# Mutational analysis of a minibinder against dTDP-glucose synthase

The target was dTDP-glucose synthase from Cyanophyceae, or possibly one domain of it.

Target sequence: MRGEIDANSQVIGRVQIGQGSKIINSTIRGPVIIGENCHIENCFIGPYSSVANGVKLIDADIEHSVILKDATIIGIHQRIVDSVIGRRAKLEIAPQRPKALRFMIGDDSHVELV

Starting minibinder sequence: GKEGRPPVMKLNFGGKTYPLYNGDDAIKFIKVVVDNNKDFDKEDALEFLDRMLFPFEDEEHSEEKKEKLIELLDQ

Structure prediction before any mutation:
């Protein structure tokens, strides 16, 4: 593997990591490509995901998605799937999340929050 | 889908779902993204393609597909 990968991280399968990228306390399951100068911390990045140069991912769970260059995703506590995140996009959970969001949903439900 | 098999990936963009089975599907999808984002230049589109081809293991034909994308974007 290339880039800086800390001892708490796991890289499994076909994964390419560009120069200058840092992988901290994260799991990556290939096929995944990660560009140059990315910061990936406390993340899960699942198969068929691509992360372009300069992307910052913190506390993110991603699979089957394309993250374009210089995007930032911080603290999105739901899995991001089947998505294209545009260049320089900024996806964040507000510092104070309302506690009013409660789910009383039936069996076999699948919830996807945007 | 093609032959009833699942696609390699599905991407949601603009309220539509795009199943991708191969690198040619990636080219078509990138055209859709570029057409809906006017500041997306050719360099960005080629970098987008390059990264999308990796999961499809279609790197062997990457230069051919890059030329195809450029031709499509120039229309």
């Amino acid at each position: 593997m290339r880039g800086e990968i800390d001892a708490n991280s796991q890289v499994i399968g076909r994964v390419q990591i560009g120069q200058g990228s840092k992988i901290i306390n994260s799991t990556i399951r290939g096929p995944v490509i990660i560009g140059e100068n990315c910061h990936i911390e406390n993340c899960f990045i699942g198969p068929y995901s691509s992360v372009a140069n300069g992307v910052k991912l913190i506390d993110a769970d991603i699979e089957h998605s394309v993250i374009l260059k210089d995007a930032t995703i911080i603290g999105i506590h739901q899995r991001i799937v089947d998505s294209v995140i545009g260049r320089r996009a900024k996806l964040e959970i507000a510092p104070q999340r309302p506690k009013a969001l409660r789910f009383m949903i039936g069996d076999d439900s699948h919830v996807e929050l945007v | 889908g093609k032959e009833g098999r699942p696609p390699v990936m599905k991407l949601n963009f603009g309220g539509k779902t795009y199943p991708l089975y191969n690198g040619d599907d990636a080219i078509k999808f990138i055209k859709v993204v570029v057409d809906n984002n006017k500041d997306f230049d050719k360099e960005d589109a080629l970098e987008f393609l390059d990264r999308m081809l990796f999961p499809f293991e279609d790197e062997e034909h990457s230069e051919e597909k890059k030329e195809k994308l450029i031709e499509l974007l120039d229309q």

All structures, and the effect of every mutation on binding, were predicted rather than measured.

## The charged edge and the second helix

The first step, N37D, left predicted affinity essentially unchanged, and the starting design remained the current lead. In a binder loop, N37 had only grazed target R87, whereas aspartate formed a salt bridge with it. Binder D39 and D44 already paired with that arginine, so another acid may have been redundant.

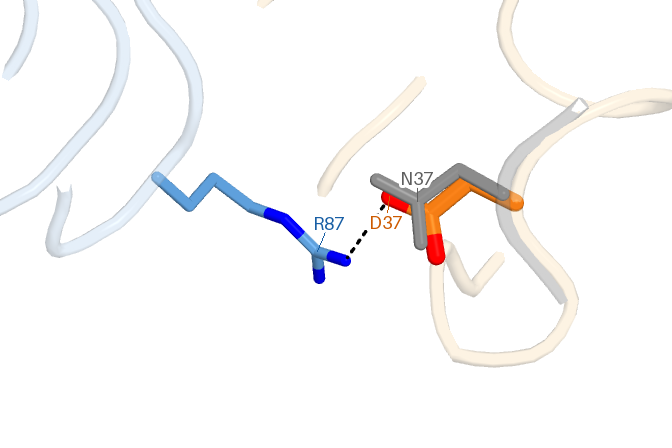
N37D beside target R87, with the old side chain gray, the new one orange and target residues blue. Each close-up shows one of several predicted models, with close polar atoms joined by dashes; the discussion ignores those that don't recur across predictions.

E47D+F54K, both in the second helix, brought a large predicted loss and was discarded. Binder E47 had formed a salt bridge with target K69, while F54 had packed against target R14, Q16, V32 and I33 and made a backbone hydrogen bond to R14. The variant could not be placed reliably. A lysine near an arginine and nonpolar side chains was a plausible cause, although the shorter acid may have contributed.

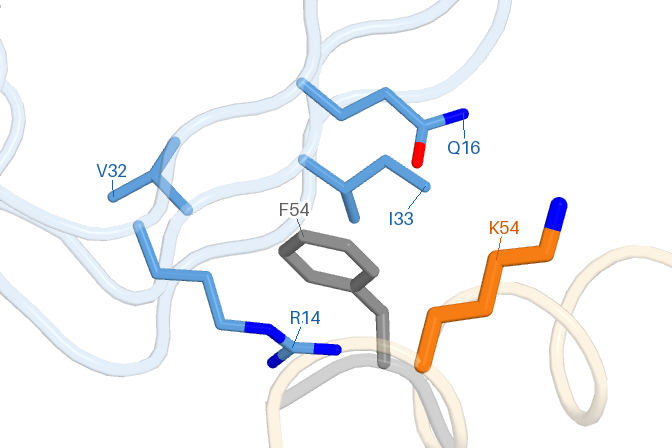
F54K, laid onto the earlier design's pose, with target R14, Q16, V32 and I33.

D44L+M52I, in the same helix, also underperformed badly in silico, yielding no dependable model of the complex. Binder D44 had paired with target K69 and R87, which leucine cannot do, while M52 had merely brushed target V66. The missing charge seemed the likelier problem, but neither mutation was tested alone.

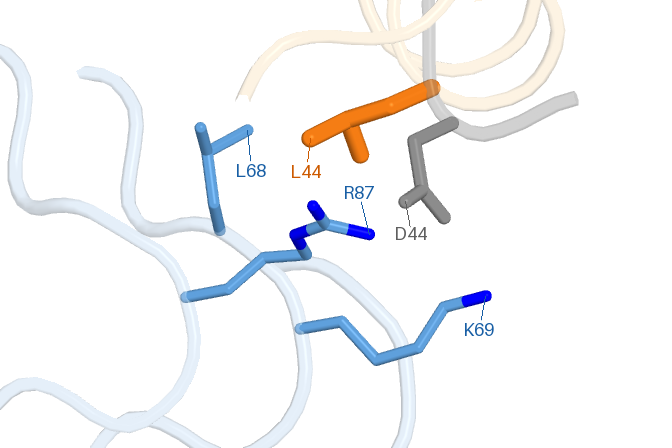
D44L with target L68, K69 and R87.

## The binder strands and the central surface

With T17V, predicted affinity was higher, and this variant became the current lead. The position, in the binder's second strand, made no persistent contact with the target as either residue, so the contacts did not explain the gain. Valine suits strands and may have steadied the binder's own fold.

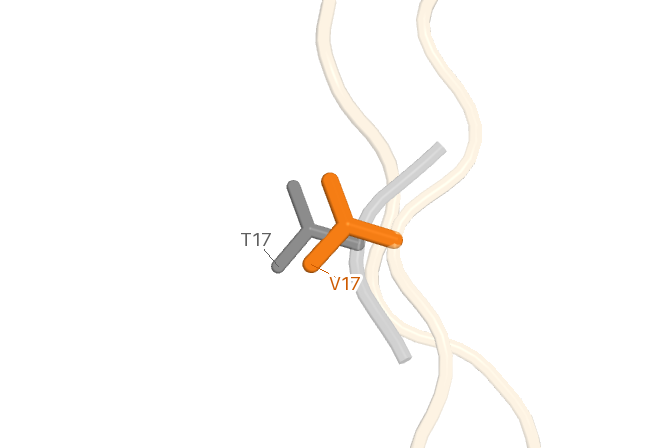
T17V, with no target residue close enough to draw.

L11Q+R51H lowered predicted affinity sharply and was rejected. Binder L11, in the first strand, had rested on target V66 and V84, and R51, in the second helix, had lain against target I33 and A52. No trustworthy arrangement emerged for the variant. A polar amide is a poor partner for valines and histidine lacks arginine's reach, so either could have been responsible.

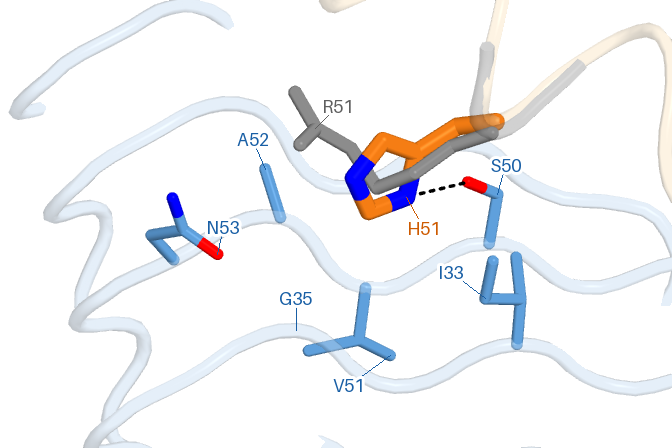
R51H with target I33, G35, S50, V51, A52 and N53.

N37D+P55V produced a large predicted gain, and both mutations were carried forward. Binder D37 again paired with target R87. In the second helix, P55 had packed against target P31 and Y48, and valine kept the Y48 contact. Elsewhere, binder R51 gained a hydrogen bond to target S50, while binder D39 lost its salt bridge to R87 and F40 left target L68. Since N37D alone had been neutral, P55V probably supplied the benefit, perhaps by restoring the helical backbone amide that proline lacks while remaining compact and nonpolar.

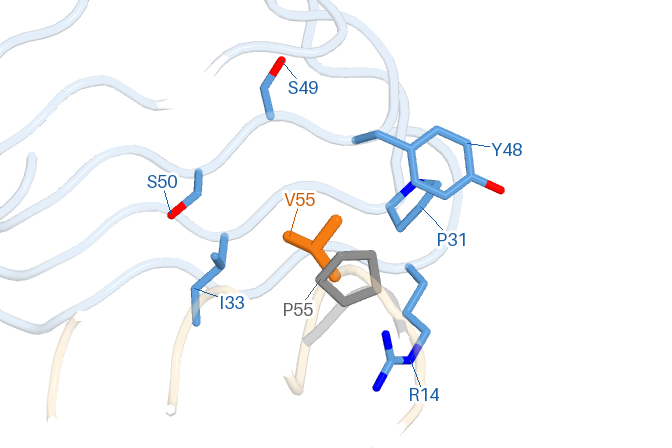
P55V with target R14, P31, I33, Y48, S49 and S50.

The next step, F56L+E57G, outperformed the current lead in silico and replaced it. Binder position 56, at the end of the second helix, had no lasting target contact before or after. In the following loop, E57 had packed and formed a salt bridge with target R14, which glycine scarcely reached. Binder E59 also lost its bridge to R14 and M9 left target S65, but V55 gained packing on target I33. A more flexible helix end may have seated the valine better, though the two mutations were not separated.

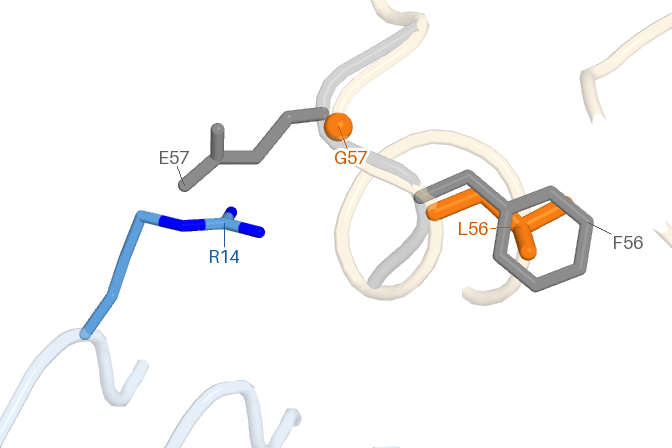
E57G and F56L with target R14.

## The hydrophobic contacts and their periphery

Predicted affinity was far lower with F29R, which was not kept. From the binder's first helix, F29 had packed against target V84, whereas arginine made no steady contact. Binder F54 also slipped off target V15, and regained contacts of binder F40 with target L68 and binder E59 with target R14 did not compensate. This single mutation suggested that the surface around V84 needed a nonpolar partner.

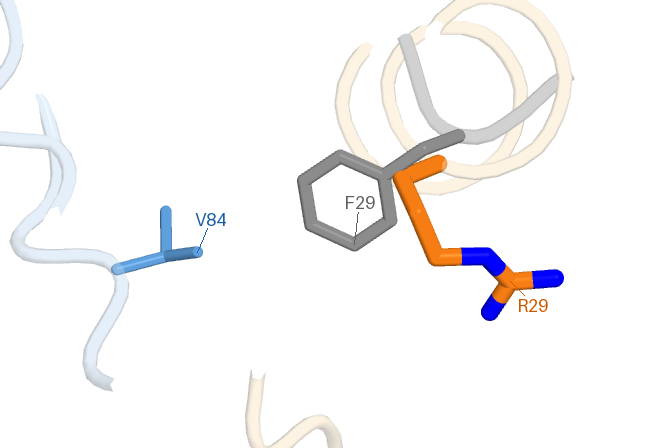
F29R with target V84.

A large predicted loss likewise ruled out F29S+F54V. Binder F29 had covered target V84, and F54 had spread across target R14, V15, Q16, V32 and I33. The variant's position on the target was uncertain. Serine is small and polar, and valine cannot span what a phenyl ring does, so both patches may have been left poorly covered.

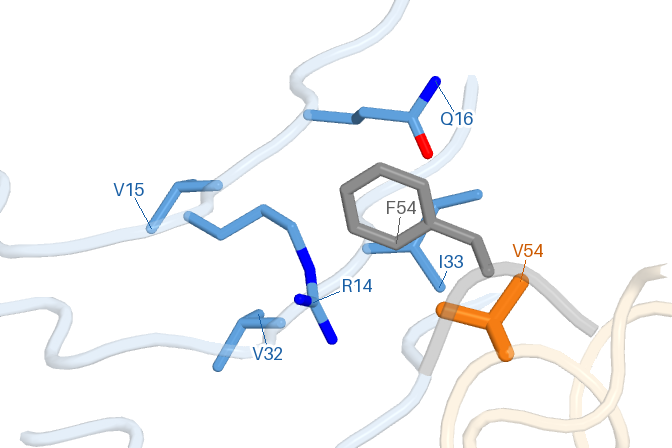
F54V with target R14, V15, Q16, V32 and I33.

E3K made no appreciable difference in silico, and the current lead stood. Neither residue, in the loop near the binder's N-terminus, engaged the target consistently, which probably explained why reversing the charge was tolerated.

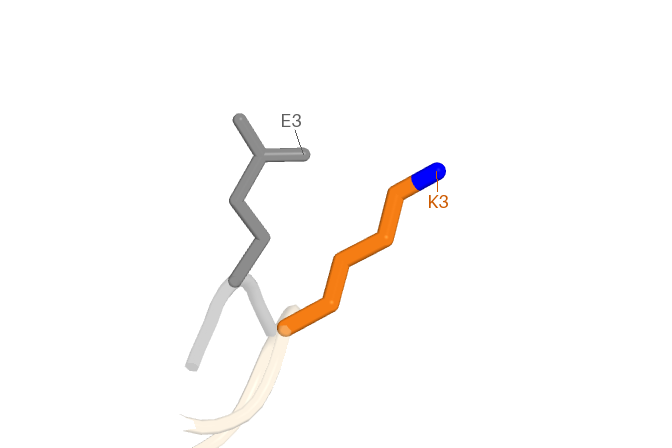
E3K, with no target residue near enough to be shown.

Predicted affinity also held level with E47A, which was not adopted. Binder E47 by now only grazed target N53, and alanine had no regular partner, while binder F40 regained target L68. The acid appeared dispensable here, hinting that F54K had been the more damaging half of E47D+F54K, albeit in an earlier background.

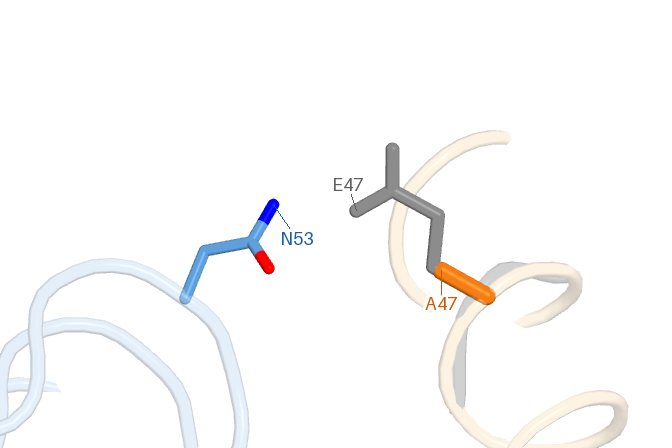
E47A with target N53.

F29Y+V55H underperformed the current lead by a wide margin in silico and was set aside. Binder F29 had lain on target V84, and V55 had nestled against target I33, Y48 and S50. The new complex could not be modelled with confidence. Tyrosine added a hydroxyl at a nonpolar contact, and histidine put a larger, polar ring in the valine's place; either might have disturbed the fit.

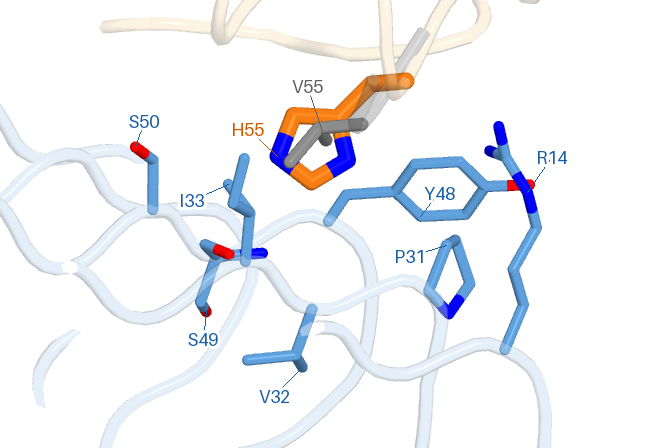
V55H with target R14, P31, V32, I33, Y48, S49 and S50.

## The strand pairing and the flanking side chains

For N12H+R51T, predicted affinity was lower, so neither mutation was retained. In the binder's first strand, histidine preserved the backbone-to-backbone hydrogen bond with target D82, but replaced asparagine's additional hydrogen bond to that backbone with packing. Threonine at binder position 51 still touched target I33 but no longer reached A52. The missing hydrogen bond and the shorter side chain were both credible causes.

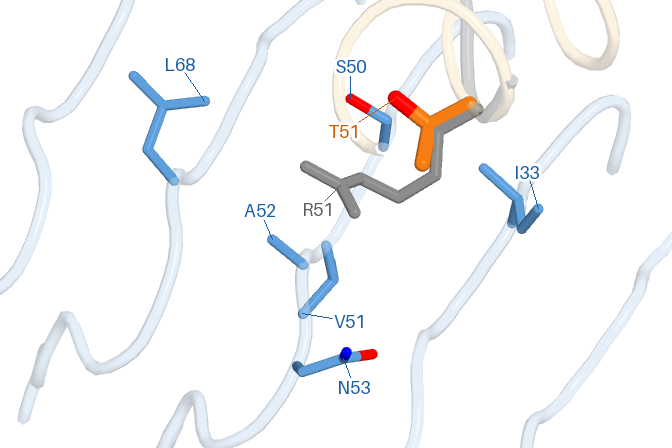
R51T with target I33, S50, V51, A52, N53 and L68.

D37N+D44E performed on a par with the current lead in silico and did not displace it. Reverting binder position 37 removed its salt bridge to target R87. Binder E44 kept the pairing with R87 but lost that with target K69, and binder K38 gained a backbone hydrogen bond to R87. This edge apparently tolerated rearranged charges, at least with an acid at position 44, and the result further supported P55V as the source of the earlier predicted gain.

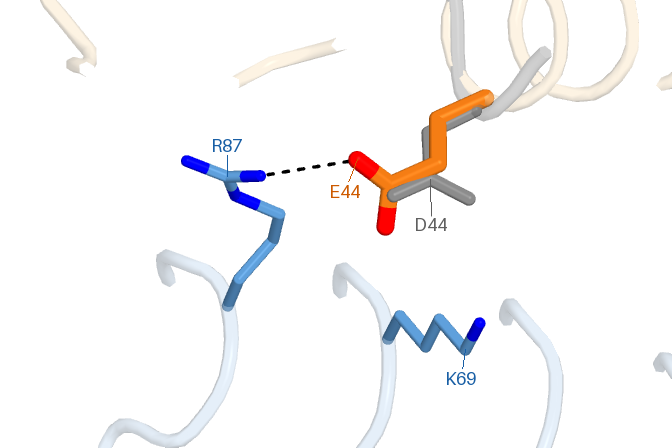
D44E with target K69 and R87.

M9A+F48M caused a steep predicted loss and was dropped. Binder M9, in the first strand, had packed against target Y48 and H64, and alanine held neither. In the second helix, methionine kept F48's contact with target L68 but not with V66, which binder M52 also left. New contacts from binder L11, F40 and E59 to target D82, L68 and R14, respectively, did not make up for this. Thinner hydrophobic coverage was the likely cause, with each mutation's share unresolved.

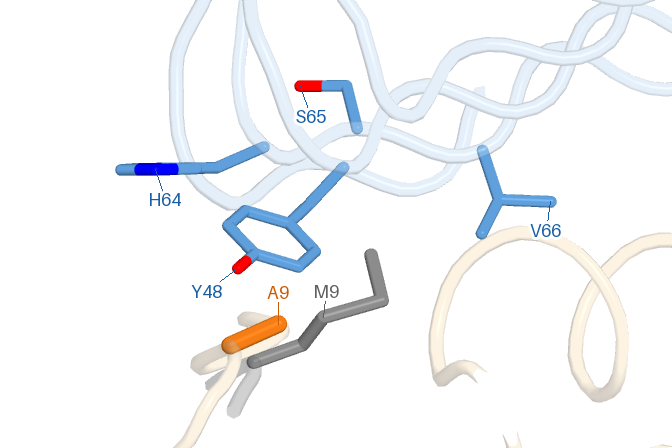
M9A with target Y48, H64, S65 and V66.

K10E+F40M gave neither a predicted gain nor a loss, leaving the current lead in place. Binder position 10, in the first strand, only skimmed target D82 with either charge. In the loop, binder M40 packed against target R87 as phenylalanine had, suggesting that this contact did not require a ring.

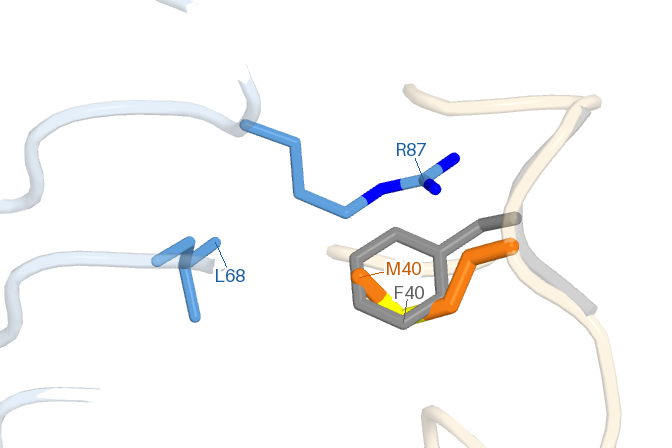
F40M with target L68 and R87.

With M52T, predicted affinity stayed about the same, and the mutation was not taken up. Threonine gave up the packing of binder M52 on target V66, and binder M9 lost target H64. Both contacts therefore seemed secondary, which cast further suspicion on D44L in the earlier pair, although isoleucine at position 52 was never isolated.

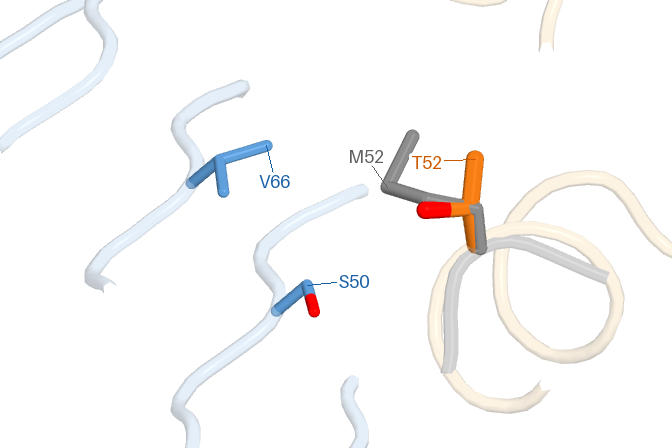
M52T with target S50 and V66.

## The interface as a whole

The best design combined T17V, N37D, P55V, F56L and E57G. Its interface was modelled with confidence, and its predicted affinity was far higher than that of the starting design.

Final sequence: GKEGRPPVMKLNFGGKVYPLYNGDDAIKFIKVVVDNDKDFDKEDALEFLDRMLFVLGDEEHSEEKKEKLIELLDQ

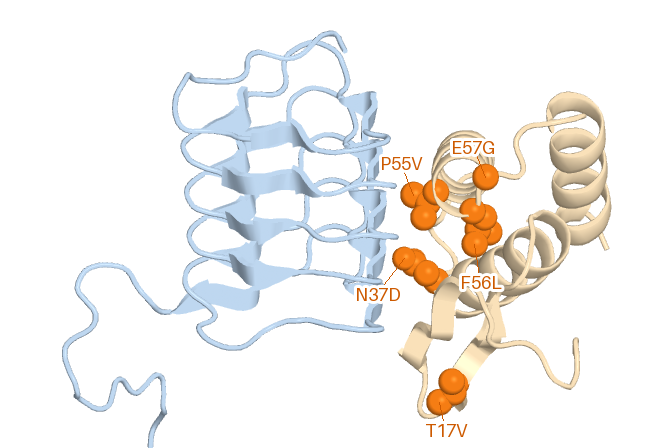
The final complex, with the target pale blue, the binder pale orange and side chains that differ from the start as orange spheres.

The predictions favored broad nonpolar coverage of the target's strands. Binder F29 on target V84 had the most direct support, from a single mutation. Paired mutations pointed, less decisively, to binder L11 and F48 around target V66, M9 on target Y48, and an aromatic F54 across target R14 to Q16, V32 and I33. At binder position 55, compact valine against target I33, Y48 and S50 appeared preferable to proline or histidine, and the L56 and G57 pair beyond it was also favored, as was V17 away from the interface.

Among the binder's polar residues, the predictions favored keeping an acid at position 44 facing target R87, N12 on the backbone of target D82, and the long R51 over target I33 and A52, again on evidence from pairs. Binder positions 3, 10, 37, 40, 47 and 52 tolerated change, and extra salt bridges at the rim offered no evident predicted benefit. The changes to avoid were those that put charged, polar or much smaller side chains into the main hydrophobic contacts.